Substitutions in a minibinder against an ACT domain-containing protein from Caproicibacter

The target sequence: MKLELIKGGFTVCKIQNIKDAFLSGDFVSVTVTRDEISLVCPTGNVPEHCVSREDGWACVKVLGPLNFSLIGILARISGILAKNEISIFAVSTFDTDYILMKDEKLNQAVAALRENGYEFSE

The starting minibinder: GAAAFVFAAFDDDTVQITVTNPNANSEEVQEAIFKILDAAVKYIEKVREIRAKKGDKSEKERQKELEKLQAEFQEEMKKLFAKLRAAARRNQ

Co-folded model of the target and the binder:
């Protein structure tokens, strides 16, 4: 199973106006709920007047083939990282998962995933 | 090459839009995405308004309003995603 480390750092932020979101880059996720508008985006694209922000996230994309249970794949990866005390945030799409973790844990996460048979593409 | 990909998931109270575009977004694609997000915000606001008026209408009447609203939203989303897919093809 191959993984891809998406270039650059990511930020999770809360915004007040949907039109403030800049929808550019390798990965952007906008979540609209009754309580908030949450944006996950490259750090350079964070709106100037966001309500709050948390920088320092790295993003790992699960690469194919994904022609069966995506839930099983995420569960295995999150289990490996949990054993190494690495917290994650995941965003699922129809085709795959994007897994975010703190920058300072990235090298440890990559090592743990490689030990469990995952390869990283460049 | 790589095409822009937009995925949406939603339930009663949540809409999530994920965008991947490794080579930059065109203004046409961005505008199409913002129309989808604007529709989602308006849908969630209307759901909240209907639920907040519990004492004004019967539970059965409120449920009919929510079902109508959801059906209209689903039809609007189908149209907006068709426009987004067309815009993505023209720009990638």
């Amino acid at each position: 199973m191959k993984l891809e480390l998406i270039k650059g750092g990511f930020t999770v932020c809360k915004i007040q106006n949907i039109k403030d979101a800049f929808l550019s880059g390798d990965f952007v996720s906008v979540t609209v709920t009754r309580d908030e508008i949450s944006l996950v985006c490259p750090t350079g694209n964070v709106p100037e007047h966001c309500v709050s922000r948390e920088d320092g996230w790295a993003c790992v994309k699960v690469l194919g083939p994904l022609n069966f249970s995506l839930i099983g794949i995420l569960a295995r990866i999150s289990g490996i990282l949990a054993k190494n005390e690495i917290s994650i945030f995941a965003v699922s799409t129809f085709d795959t998962d994007y897994i975010l973790m703190k920058d300072e844990k990235l090298n440890q996460a990559v090592a743990a995933l490689r030990e469990n048979g995952y390869e990283f593409s460049e | 090459g790589a095409a822009a990909f937009v995925f949406a998931a939603f339930d009663d109270d949540t809409v999530q839009i994920t965008v991947t575009n490794p080579n930059a977004n065109s203004e046409e694609v961005q505008e199409a995405i913002f129309k989808i997000l604007d529709a989602a915000v308006k849908y969630i606001e209307k759901v909240r308004e209907i639920r907040a008026k519990k004492g004004d209408k019967s539970e059965k009447e409120r449920q009919k309003e929510l079902e109508k609203l959801q059906a209209e939203f689903q039809e609007e989303m189908k149209k907006l995603f068709a426009k987004l897919r067309a815009a993505a093809r023209r720009n990638q």

The site is an exposed strand of the target, Phe27 to Thr33, with its surroundings. The binder's second strand pairs with it through backbone hydrogen bonds. The binder's first helix rests on the target's Ile18, Leu23, Val30 and Val32, and its first strand reaches the target's Thr93 and Phe94.

Every structure and outcome here is computed, not measured in an assay. We compare each variant with the reference, the best binder so far, and all substitutions are in the binder.

For the starting binder, Val41 to Met with Arg48 to Glu is predicted to hinder binding. Val41 sits against the target's Val32, while Arg48 hydrogen-bonds to the backbone of the target's Arg34. The variant has no reliable pose, so we cannot say which change matters.

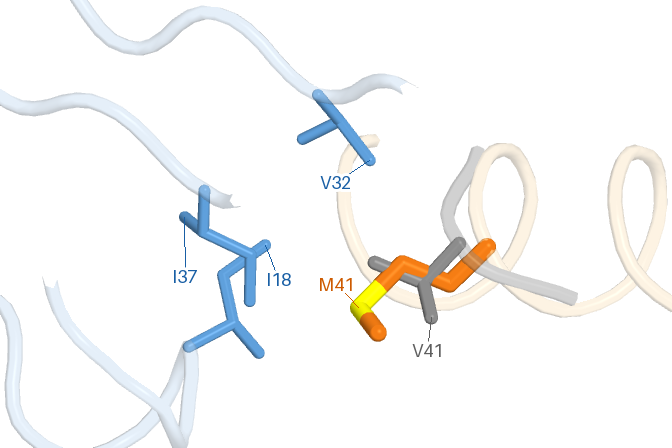
Val41 to Met near target Ile18, Val32 and Ile37, with the old side chain gray, the new one orange and target residues blue. Each close-up shows one of several predicted models, with close polar atoms joined by dashes; the description keeps to bonds found in a majority of the models.

Ile17 to Tyr with Leu37 to Ala looks like a downgrade in silico. Ile17 pairs with the target's Val30, and Leu37 covers the target's Ile18, Leu23 and Val30. The new placement is uncertain, but alanine may leave that hydrophobic patch bare, and tyrosine may crowd it.

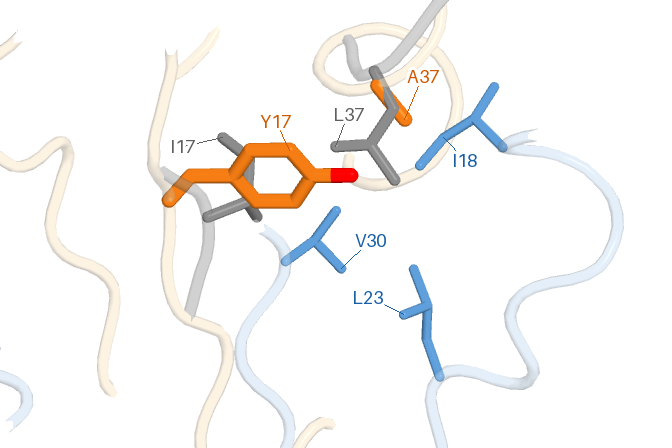
Ile17 to Tyr and Leu37 to Ala, with target Ile18, Leu23 and Val30.

With Asp13 to His and Gln16 to Arg, predicted binding is essentially unaltered. In the reference, Asp13 makes a salt bridge and a backbone hydrogen bond with the target's Arg34, and Gln16 hydrogen-bonds to the target's Thr31. No dependable pose shows what replaces these.

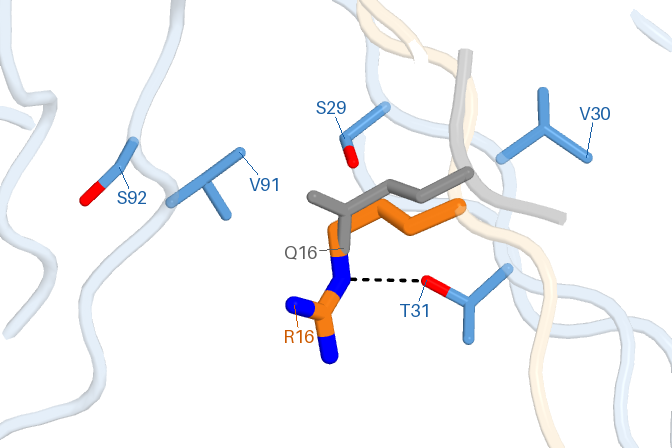
Gln16 to Arg, with target Ser29, Val30 and Thr31.

Asp13 to Glu with Thr18 to Tyr is expected to hinder binding. Glutamate keeps the charge, whereas tyrosine puts a large ring where threonine fits against the target's Phe27 and Thr93. Crowding is plausible, though the pose is unresolved.

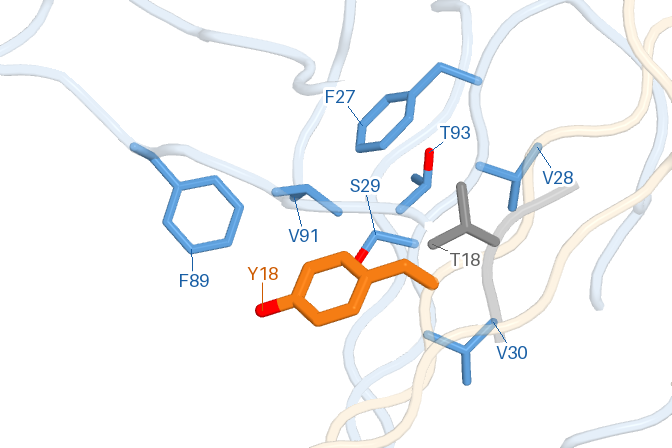
Thr18 to Tyr, with target Phe27, Val91 and Thr93.

Phe7 to Ser with Asp13 to Asn looks like a wash in the calculation. Serine only grazes the target's Thr93 and Phe94, where the ring had packed. Asn13 keeps the backbone bond to the target's Arg34 but loses the salt bridge. Apparently neither lost contact is decisive here.

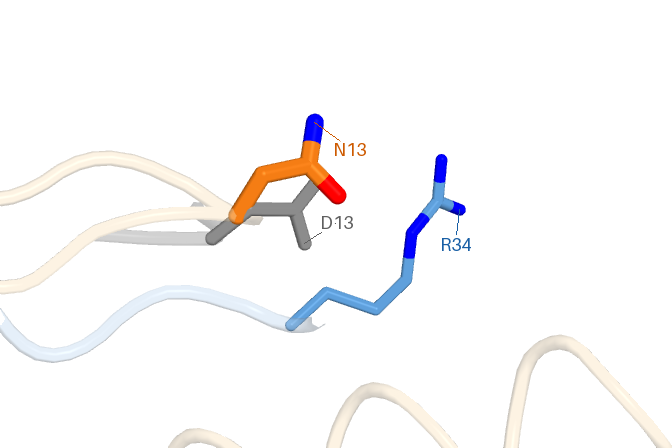
Asp13 to Asn, with target Arg34.

For Asp13 to Asn with Gln16 to Asn, modelled binding is about the same. This removes the charge facing the target's Arg34 and shortens the amide facing its Thr31, but the structure is too uncertain to interpret.

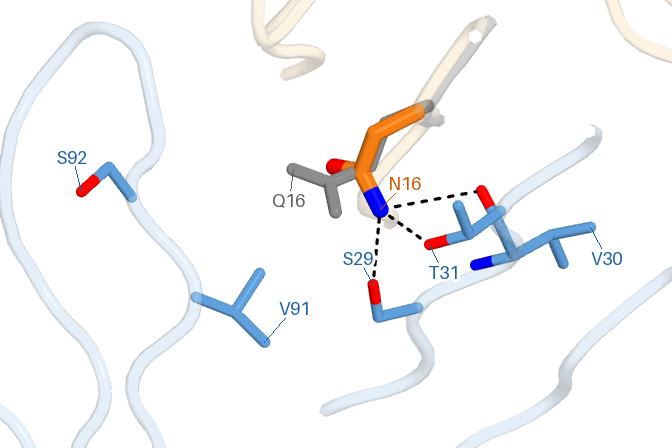
Gln16 to Asn, with target Ser29, Val30 and Thr31.

Asp13 to Gln with Asn25 to Gln is predicted to be binding-neutral. Gln13 just brushes the target's Val32 to Arg34, and position 25 loses its faint touch on the target's Leu23. The salt bridge again seems dispensable, and our reference is still the starting design.

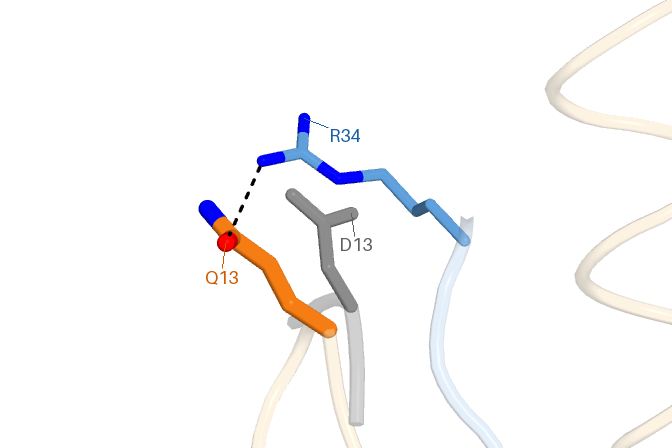
Asp13 to Gln, with target Arg34.

Gln16 to Asn with Arg51 to His looks like an upgrade in silico. Where glutamine bonded to the target's Thr31, the shorter amide also reaches its Ser29 and the backbone of its Val30. His51, replacing an arginine with no steady contact, settles against the target's Arg34, as does the binder's Val47. Since Asn16 brought no gain alongside Asn13, we cannot credit it alone. Both substitutions enter the reference.

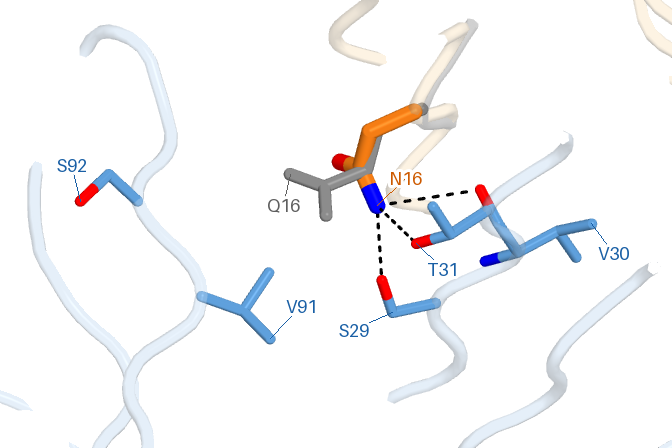
Gln16 to Asn, with target Ser29, Val30 and Thr31.

With Ile17 to Ala and Ile33 to Ala, predicted binding is impaired. Ala17 still pairs with the backbone of the target's Val30, but Ala33 hardly reaches the target's Leu23, which isoleucine covered. Strand pairing probably needs hydrophobic bulk around it.

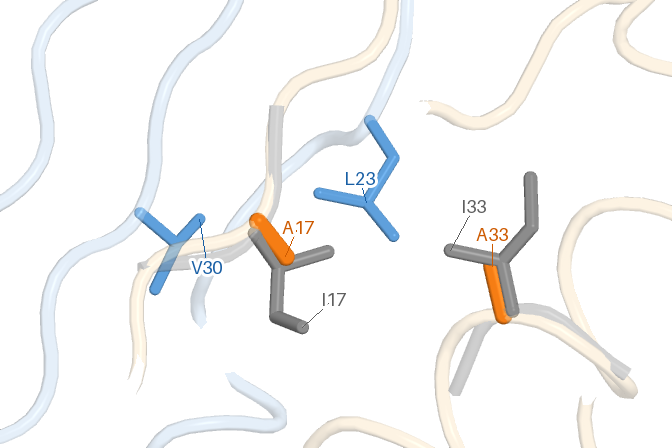
Ile17 to Ala and Ile33 to Ala, with target Leu23 and Val30.

Ile33 to Met with Arg48 to Gln is computed to hinder binding. Met33 still meets the target's Leu23, and Gln48 keeps the bond to the backbone of its Arg34, so these contacts explain little. However, the binder's Ile44 loses the target's Thr33, and its Val47 and His51 lose the target's Arg34, suggesting a shifted helix.

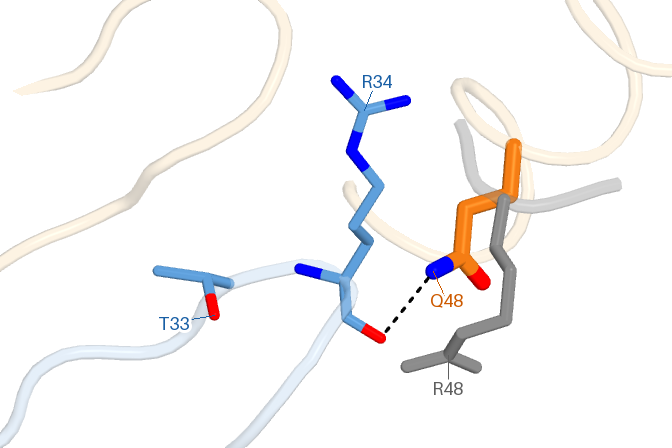
Arg48 to Gln, with target Thr33 and Arg34.

Thr18 to Val with Pro22 to Leu looks like a large upgrade in the prediction. Valine, about the size of threonine but nonpolar, stays against the target's Phe27 and Thr93 while giving up a hydrogen bond to its Ser29 and contact with its Val91. Pro22 simply lay against the target's loop from Leu23 to Asp26, whereas Leu22 uses its backbone to hydrogen-bond with the target's Ser24 and Gly25. The binder's Asn21 and Ala24 also gain backbone bonds to that loop. Removing proline frees a backbone NH and may let the loops fit together, although neither substitution is tested alone. We carry both forward.

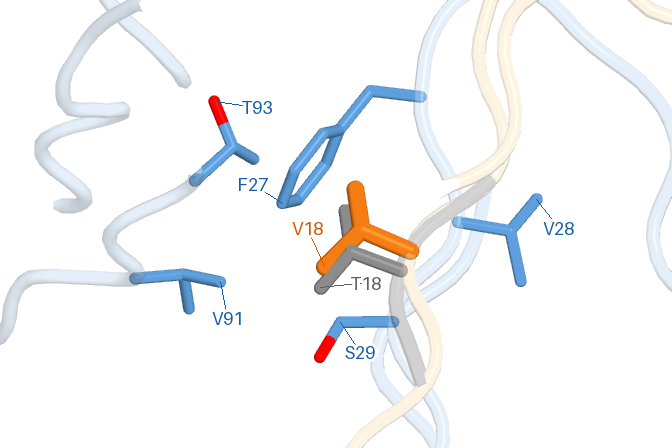
Thr18 to Val, with target Phe27, Ser29 and Thr93.

For Asn16 to His with Val19 to Pro, modelled binding is severely impaired. Asn16 bonds to the target's Ser29, Val30 and Thr31, and Val19 pairs with its Val28. No credible pose emerges. Proline cannot donate a backbone hydrogen bond and may break the pairing, while histidine may not reproduce the amide's network.

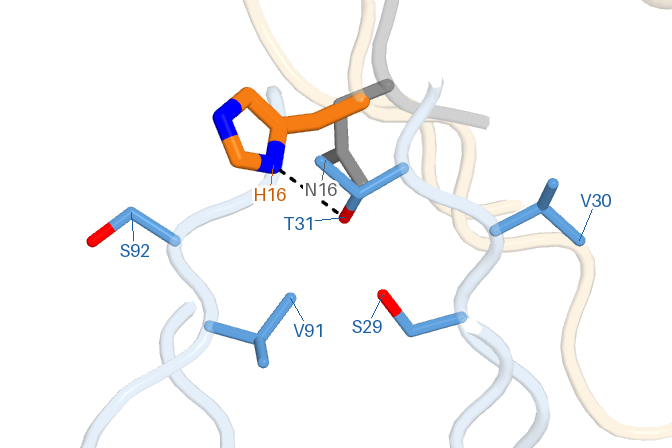
Asn16 to His, with target Ser29, Val30 and Thr31.

Thr20 to Val with Leu22 to Glu is expected to hinder binding. Val20 keeps contact with the target's Tyr98 but loses its Phe27. Glu22 brings a negative charge close to the target's Asp26, which may repel it, and the backbone bonds from binder positions 21 and 22 to that loop disappear.

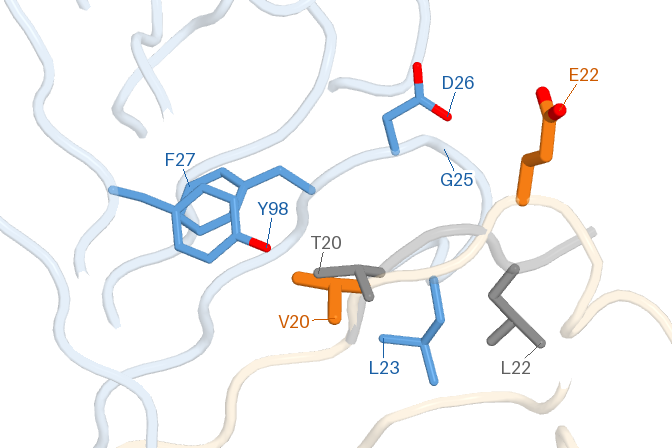
Thr20 to Val and Leu22 to Glu, with target Gly25, Asp26, Phe27 and Tyr98.

Leu37 to Ser with Ile44 to Val looks like a major downgrade in silico. Leu37 lies on the target's Ile18 and Val30, and Ile44 on its Arg34. The variant cannot be placed with confidence, but both side chains shrink, and a small polar serine would seem a poor cover for a hydrophobic patch.

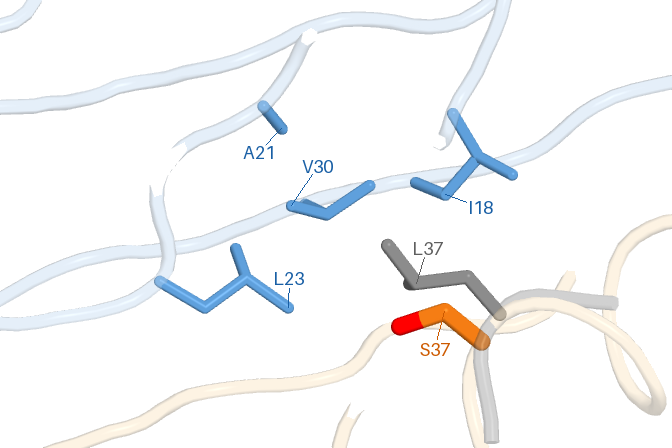
Leu37 to Ser, with target Ile18, Leu23 and Val30.

With Ile17 to Val and Leu22 to Lys, predicted binding is impaired. Val17 keeps its pairing with the target's Val30. Lys22 touches the target's Asp26 without a salt bridge, and leucine's backbone bonds to the target's Ser24 and Gly25 are gone. Either charge at position 22 thus accompanies lost loop bonds, so repulsion is unlikely to be the whole story, and the partner substitutions may contribute.

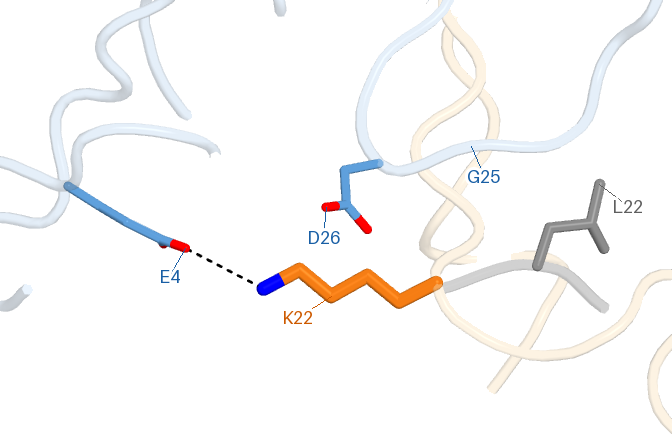
Leu22 to Lys, with the old binder laid onto the new pose, near target Glu4, Gly25 and Asp26.

Phe5 to Lys is predicted to help binding. On the first strand, the ring resting on the target's Thr93 gives way to a salt bridge with its Asp95. The binder's Phe7 now also contacts that aspartate, while its Thr20 loses the target's Phe27. This substitution comes alone, so it earns the credit, probably through charge complementarity, and it joins the reference.

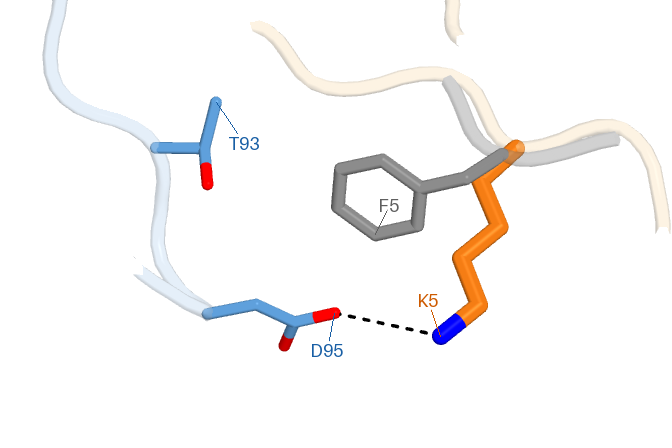
Phe5 to Lys, with target Thr93 and Asp95.

That reference is the best design overall, carrying Lys5, Asn16, Val18, Leu22 and His51. It is predicted to bind far better than the starting design, with a confidently modelled interface.

Its sequence: GAAAKVFAAFDDDTVNIVVTNLNANSEEVQEAIFKILDAAVKYIEKVREIHAKKGDKSEKERQKELEKLQAEFQEEMKKLFAKLRAAARRNQ

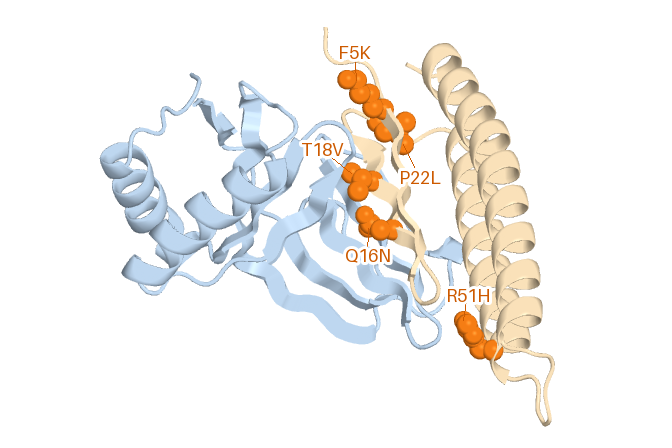
The final complex, with the target pale blue, the binder pale orange and the side chains that differ from the start as orange spheres.

So what does this target want? The predictions favor an unbroken strand whose positions 15, 17 and 19 pair with the target's Val32, Val30 and Val28, followed by a loop, with leucine at 22, that offers backbone bonds to the target's Ser24 through Asp26. They favor a short amide at binder position 16 facing the target's Ser29 and Thr31, a compact nonpolar residue at 18 against its Phe27 and Thr93, and a positive charge at 5 for its Asp95. Full-sized aliphatic side chains at binder positions 17, 33, 37 and 44 appear to support the packing, while the salt bridge from position 13 seems optional.

The predictions disfavor proline in the pairing strand, tyrosine at binder position 17 or 18, either charge at 22, replacing the binder's Arg48, and shrinking the residues that cover the target's Ile18, Leu23 and Val30. These warnings all come from paired substitutions, so each is an inference.